Student: The target is a cupin domain-containing protein from Actinomycetes, possibly just one domain of it. Its sequence is MYSDKAYEKVVNFYELEQEEARPGVKRSAYATDEAMLVMNVLERGMQLRPHVHEDFDQLAVVTQGEADYYIEDTPHRMTAGSVLLVPAGKYHHIEPISDEVHNLDLFFPPREDYAHLLDYMKGL

The binder is a nanobody, numbered sequentially along its chain, and it starts as QVQLVESGGGLVQAGGSLRLSCAASGSSISRLYVGWYRQAPGKQRELVAAIITKRRIEYADSVKGRFTLSRDNAKNTVYLQMNSLKPEDTAVYYCNVDDGKEYWGQGTQVTVSS

Computed backbone of the complex, before any changes:
Amino acid sequence: MYSDKAYEKVVNFYELEQEEARPGVKRSAYATDEAMLVMNVLERGMQLRPHVHEDFDQLAVVTQGEADYYIEDTPHRMTAGSVLLVPAGKYHHIEPISDEVHNLDLFFPPREDYAHLLDYMKGL
Amino acid sequence: QVQLVESGGGLVQAGGSLRLSCAASGSSISRLYVGWYRQAPGKQRELVAAIITKRRIEYADSVKGRFTLSRDNAKNTVYLQMNSLKPEDTAVYYCNVDDGKEYWGQGTQVTVSS
């Protein structure tokens, strides 16, 4: 489905229209049939929204900036190049320390609740 | 599946108080990070108060010192105590939880008259 149109097409997250998911959080996505990448562009002072995934672990990557990634009450400092494996069943959220943080999340399989972020891929 | 039911809204004069309740079923609130949001006519839904970690609650600047979020685990209910109410607090108030899926209540109307 998405993969059929995406082969050999370069997509740049920063050229995509971004959804403002909540104050200070802008989001775009890219997916294949098997995986989803979600790029979050985060401002310091953004609205925090902890959440939990009962059924899967999450890979969180910081590609730019500096942040504390909270797993429940425990902060984990992340900078550009940092990767954190977030366990299923624990609440988590990210708090930017620098003015702007780019957080790339990887999901297996793609999240259904983010499917609307993939509509641009129909036109690739 | 979590179900959320808000109650406690109503009409109150400025300076008054109301306590909103968010009763949960389908999961224990002791494990849930519950947030309160509000939406006034013609405006976007905004955060009012939310549990951020087990030990932290974040309040919108406009309500700090006036509103207090608390839990009653025995009743599986989260409260929002709203004191010193202002006409600007008029909105539909929603509780929300993310337990792997995002759940919202139906909302409860708060109207603050001057």

Where is the site?

Tutor: It is mostly loops, including target Q47 to V52, E54, E72, D73 and Y91, with strand residues Y70, H93 and E95. Every structure and change in binding here is a computational prediction, not an observation.

Student: Each round builds on the best design so far, the reference. What happens with binder swaps R56Q in CDR2 and D99A in CDR3?

Tutor: The pair ranks lower. R56 forms a salt bridge with target E95, while D99 only grazes target V52 and E54. The variant has no reliable pose, so its contacts are unknown. Losing the positive charge opposite E95 is a plausible cost, but the swaps aren't separated.

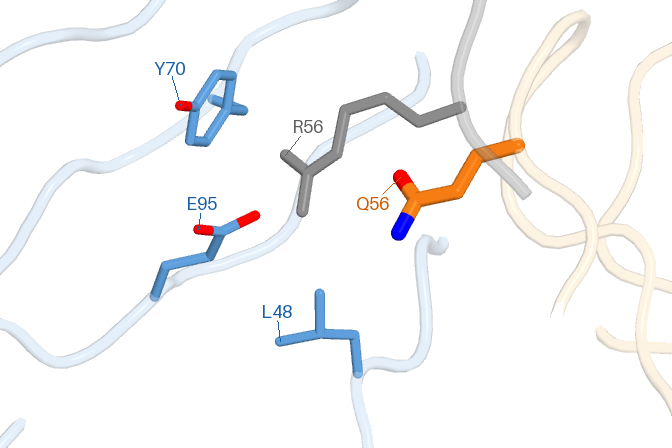
R56Q near target L48, Y70 and E95, with the old side chain gray, the new one orange and target residues blue. Throughout, dashed lines are the polar contacts of just the one model drawn; a bond that most other predictions lack is treated as absent in the text.

Student: What about L32G in CDR1 with E58D in CDR2?

Tutor: Together they are predicted to strengthen binding greatly, and both enter the reference. Position 32 just brushes target Y91 before and after, and the shorter D58 mostly withdraws from target L48. Binder Y33 gains packing against target R49 but loses its packing and backbone hydrogen bond with Y91, and framework Y37 loses its hydrogen bond to R49. These contacts don't explain so large a gain.

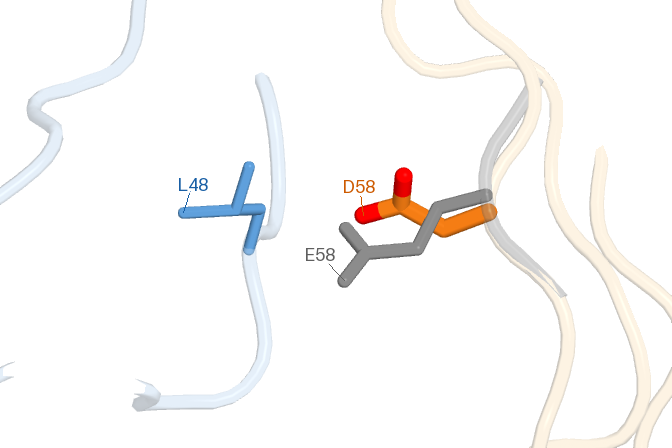
E58D beside target L48.

Student: And I52K with R55Y, both in CDR2?

Tutor: That ranks far lower. Binder I52 nestles against target L48, P50 and H93, and R55 rests on target D73. No trustworthy pose emerges for the variant. Lysine would bring a charge into a largely nonpolar patch, and tyrosine would remove one beside an acid, so either could hurt.

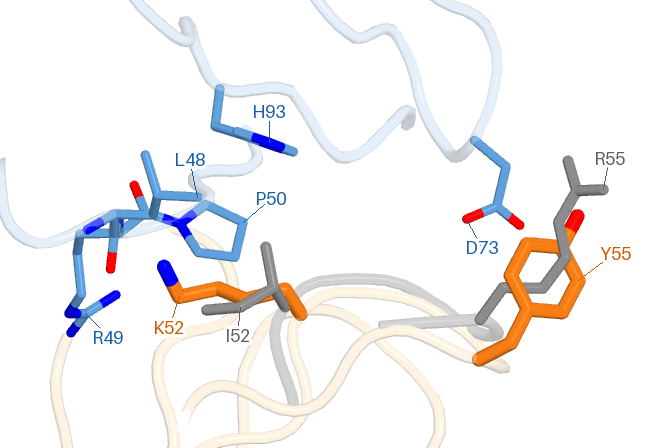
I52K and R55Y laid onto the earlier design's pose, with target L48, R49, P50, D73 and H93.

Student: How does R31P in CDR1 do with I52M?

Tutor: The calculation strongly disfavors it. Binder R31 has a salt bridge to target E72, a hydrogen bond to the G89 backbone and packing against Y91. Proline cannot supply those polar bonds and constrains the loop. Methionine stays nonpolar, but may fit L48, P50 and H93 less well than branched isoleucine. With no dependable pose, both explanations are guesses.

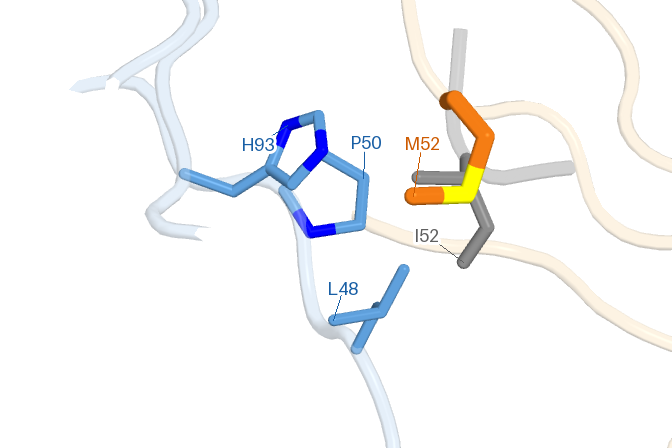
I52M among target L48, P50 and H93.

Student: What does I51E, in CDR2, do alone?

Tutor: It is predicted to weaken binding sharply. Binder I51 hardly reaches target P50, and the variant cannot be placed with confidence. This position usually faces into a nanobody's core, so I suspect a buried charge unsettles the loop carrying I52.

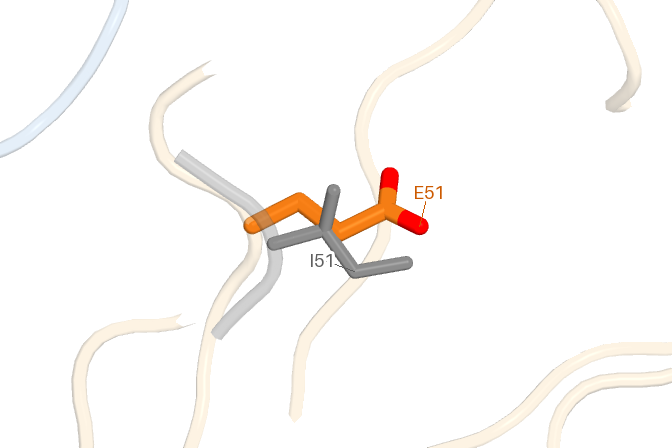
I51E, with no target residue close enough to be drawn.

Student: Suppose we combine R31E with T53N in CDR2.

Tutor: This ranks higher, and both swaps carry forward. E31 gives up arginine's bonds to target E72 and G89 and only skims Y91. N53 leans against target D73, where threonine made a hydrogen bond. Binder R56 gains packing on target L48, while binder N96 loses its hydrogen bond to R49. The gain isn't obvious from those contacts, but R31's salt bridge is evidently dispensable in this pairing.

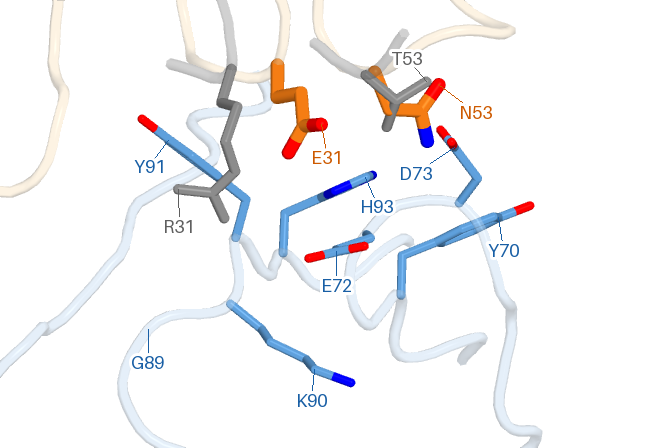
T53N and R31E near target E72, D73, G89 and Y91.

Student: What about N96L and G100A in CDR3?

Tutor: They are far inferior by the score. Position 96 stays at the fringe of target R49, and A100 lightly meets E54 as well as V52. The losses lie in CDR2: binder I52 leaves target H93, K54 loses its backbone hydrogen bond to D73, and R56 comes off L48. Perhaps the altered CDR3 shifts how the whole nanobody sits.

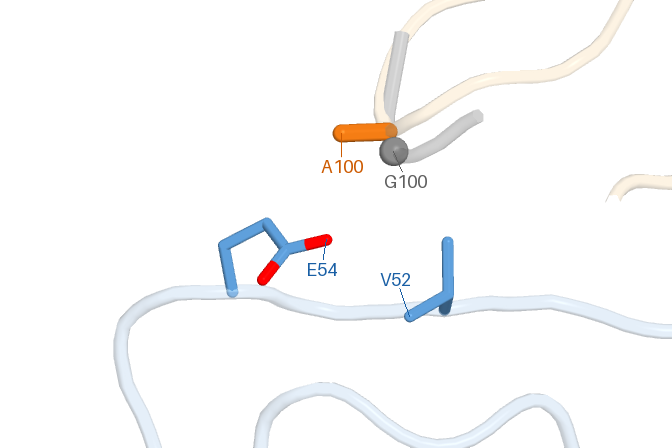
G100A beside target V52 and E54.

Student: How does Y33E in CDR1 fare with I52W?

Tutor: It ranks much lower. The ring of binder Y33 lies against target R49 and P50, and I52 meets P50 too. The variant's placement is uncertain. Glutamate might pair with R49 but lacks the ring's broad surface, and tryptophan may be too bulky for the space by L48 and H93.

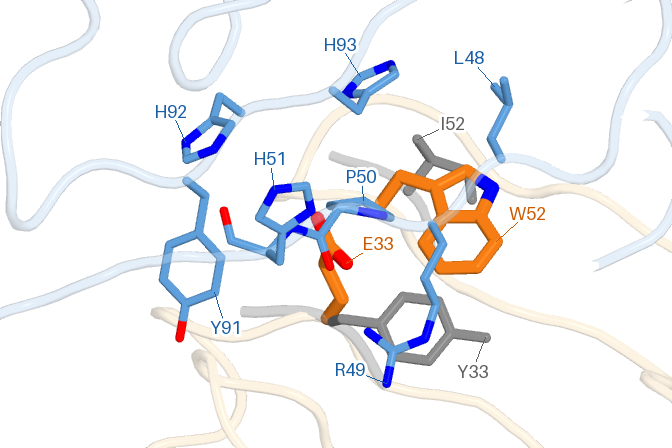
I52W and Y33E laid onto the earlier design's pose, with target L48, R49, P50, Y91 and H93.

Student: And G32R, back in CDR1?

Tutor: The calculation favors it, so R32 joins the reference. Like glycine, it makes only glancing contact with target Y91. Its neighbor, binder Y33, regains both packing and a backbone hydrogen bond with Y91. The benefit therefore looks indirect, possibly through a loop shape that presents Y33 better.

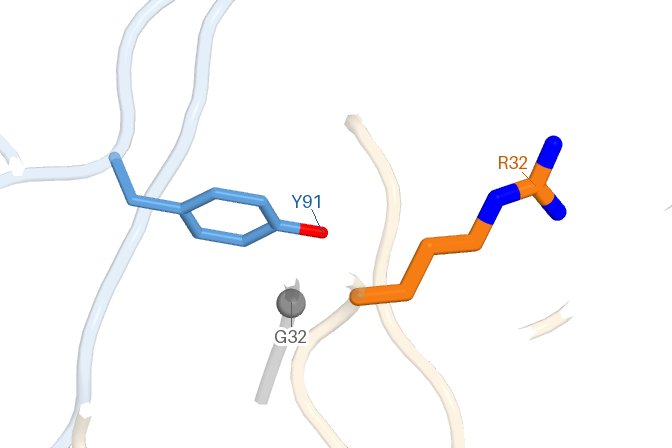
G32R beside target Y91.

Student: What comes of R56I with D98N in CDR3?

Tutor: Predicted binding weakens greatly. Binder R56 lies along target L48 and pairs with E95. Binder D98 presses against target R49, forms a salt bridge with it and has a backbone hydrogen bond to Y91. Each swap removes a charge that complements the target, a likely cost, though there is no credible pose to confirm it.

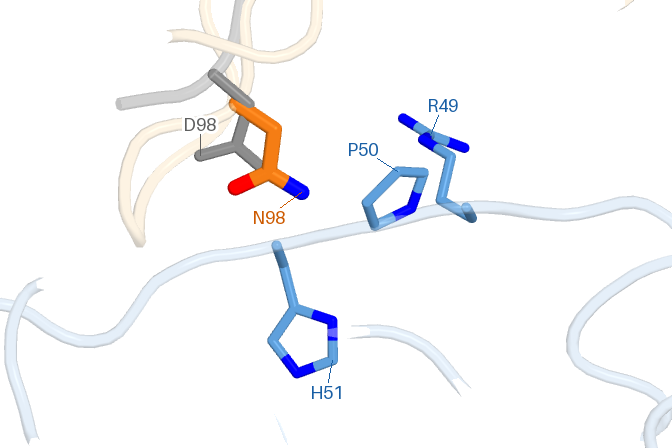
D98N near target R49, P50 and H51.

Student: What if we take Y33L with I52Y?

Tutor: That is heavily disfavored, and no pose is convincing. Binder Y33 now spans target R49, P50 and Y91, a surface leucine may be too small to cover. Tyrosine at 52 could crowd L48, P50 and H93. Moving the aromatic ring between these positions doesn't seem to preserve the fit.

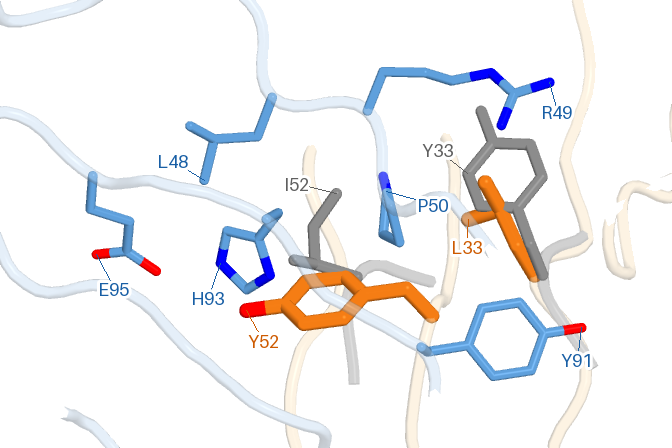
I52Y and Y33L laid onto the earlier design's pose, with target L48, R49, P50, Y91 and H93.

Student: And Y33G with that same I52Y?

Tutor: It also ranks far below the reference, with its pose unresolved. Glycine leaves no side chain to cover target R49, P50 and Y91. If the extra room helps tyrosine at 52, it isn't enough to rescue the pair.

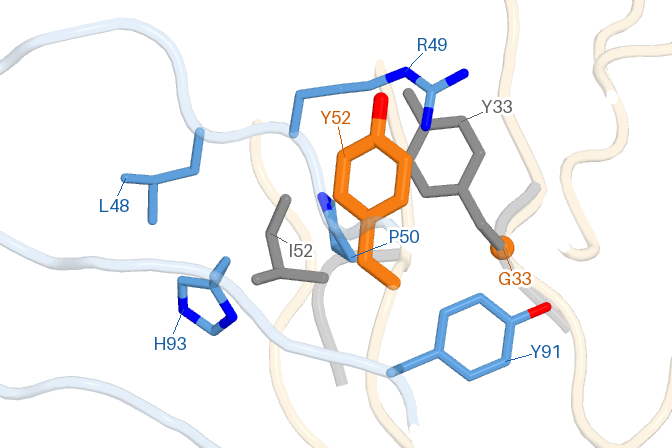
I52Y and Y33G laid onto the earlier design's pose, with target L48, R49, P50, Y91 and H93.

Student: What does K54R do in CDR2?

Tutor: It ranks about level, so K54 stays. Both residues rest against target D73 and hydrogen-bond to it through the backbone. Arginine adds a salt bridge to D73 without a clear benefit, perhaps because water competes for an exposed charge pair.

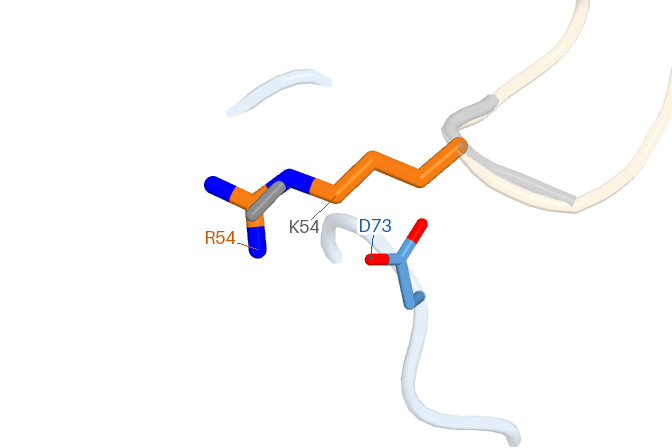
K54R beside target D73.

Student: How about R56E with N96T?

Tutor: The pair is much inferior by the score and yields no secure pose. Binder N96 is only marginally in touch with target R49, whereas R56 engages L48 and E95. Glutamate would put like charges together at E95. That fits the earlier rounds that replace R56, although each includes a second swap.

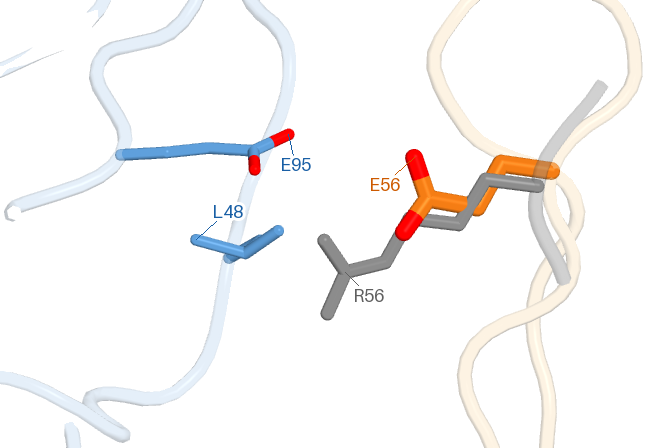
R56E laid onto the earlier design's pose, with target L48 and E95.

Student: And N53R together with K54S?

Tutor: Predicted binding is essentially unchanged, and neither is kept. Where N53 leans on target D73, R53 reaches Y70 and H93, hydrogen-bonding to Y70 and forming a salt bridge with E95. S54 keeps the backbone bond to D73 and trades packing for further hydrogen bonding. Binder R56 slips off target L48, so gains and losses may cancel.

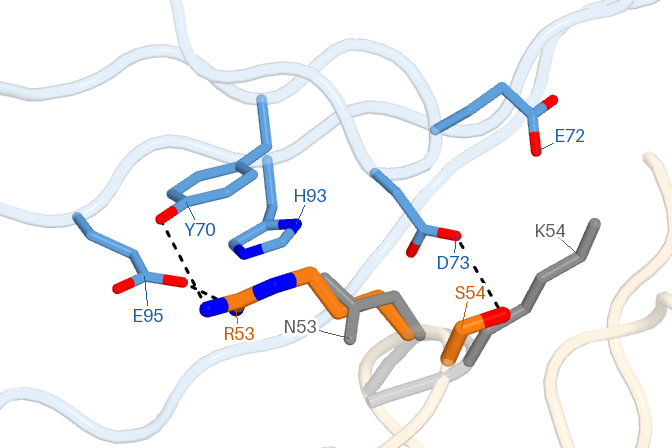
N53R and K54S with target Y70, E72, D73, H93 and E95.

Student: What happens with Y33K by itself?

Tutor: It is predicted to weaken binding severely, and here the effect belongs to position 33 alone. The model finds no firm placement. Lysine lacks the flat ring that covers target R49, P50 and Y91, and may also repel R49. Lost ring packing would fit glutamate, leucine and glycine here too.

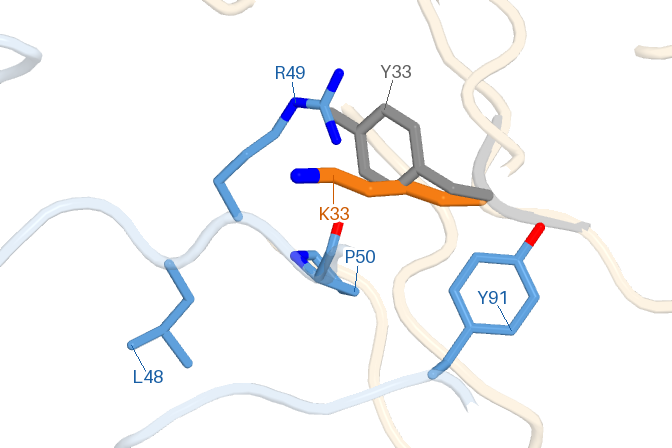
Y33K laid onto the earlier design's pose, with target L48, R49, P50 and Y91.

Student: What about D99N in CDR3?

Tutor: The calculation is about indifferent, so D99 remains. Both side chains merely skirt target V52, E54 and Y91, although binder R32 now settles against Y91. The charge at this peripheral position seems to matter little.

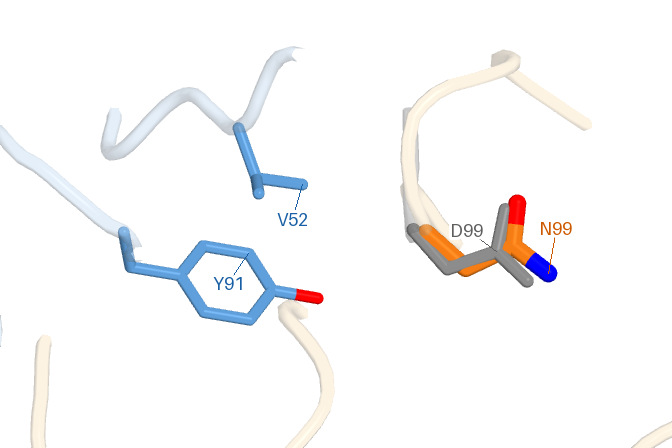
D99N near target V52 and Y91.

Student: And D99Y?

Tutor: It roughly ties with the reference and isn't adopted. Y99 grazes target V52 and E54 but no longer Y91, while binder R32 gains packing with Y91 and a salt bridge to E54. The ring finds little to cover, and the added contacts bring no clear predicted gain.

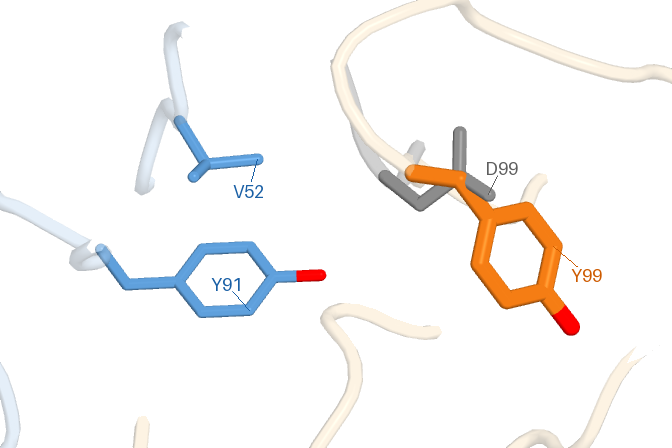
D99Y near target V52 and Y91.

Student: Which design comes out best overall?

Tutor: The reference established by G32R, which differs from the start by R31E, L32R, T53N and E58D. It ranks far higher than the start, and its predicted interface is moderately confident. Its sequence is QVQLVESGGGLVQAGGSLRLSCAASGSSISERYVGWYRQAPGKQRELVAAIINKRRIDYADSVKGRFTLSRDNAKNTVYLQMNSLKPEDTAVYYCNVDDGKEYWGQGTQVTVSS

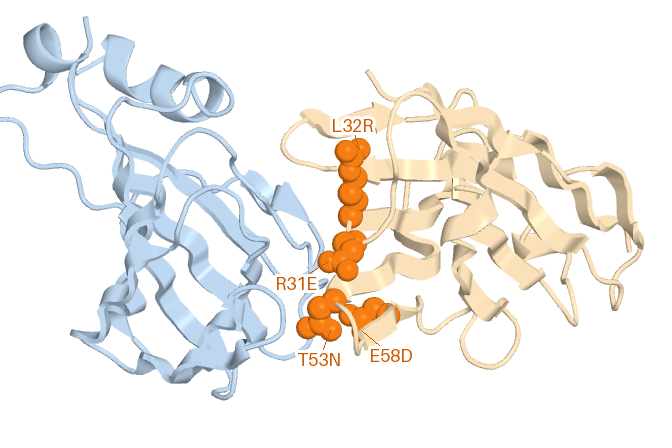
The whole final complex, with the target pale blue, the binder pale orange and side chains that differ from the start as orange spheres.

Student: So what does this target want from a binder?

Tutor: The predictions favor a nonpolar center around target P50. Binder Y33 lays an aromatic ring across R49, P50 and Y91, and I52 fits a compact, branched side chain against L48, P50 and H93. Complementary charges flank them: binder R56 meets target E95, and binder D98 and E102 meet R49. Binder N53 and K54 lie against target D73, with a backbone hydrogen bond from position 54, and framework L47 touches target Q47.

Positions 53, 54 and 99 tolerate some variety, and arginine is preferred over glycine at 32, apparently by supporting Y33. Extra salt bridges at the edge don't reliably help.

The predictions argue most directly against lysine at 33 and glutamate at 51. They also discourage bulk or charge at 52, losing the charges at 56 and 98, and enlarging 96 and 100 together, though that evidence comes entirely from paired swaps.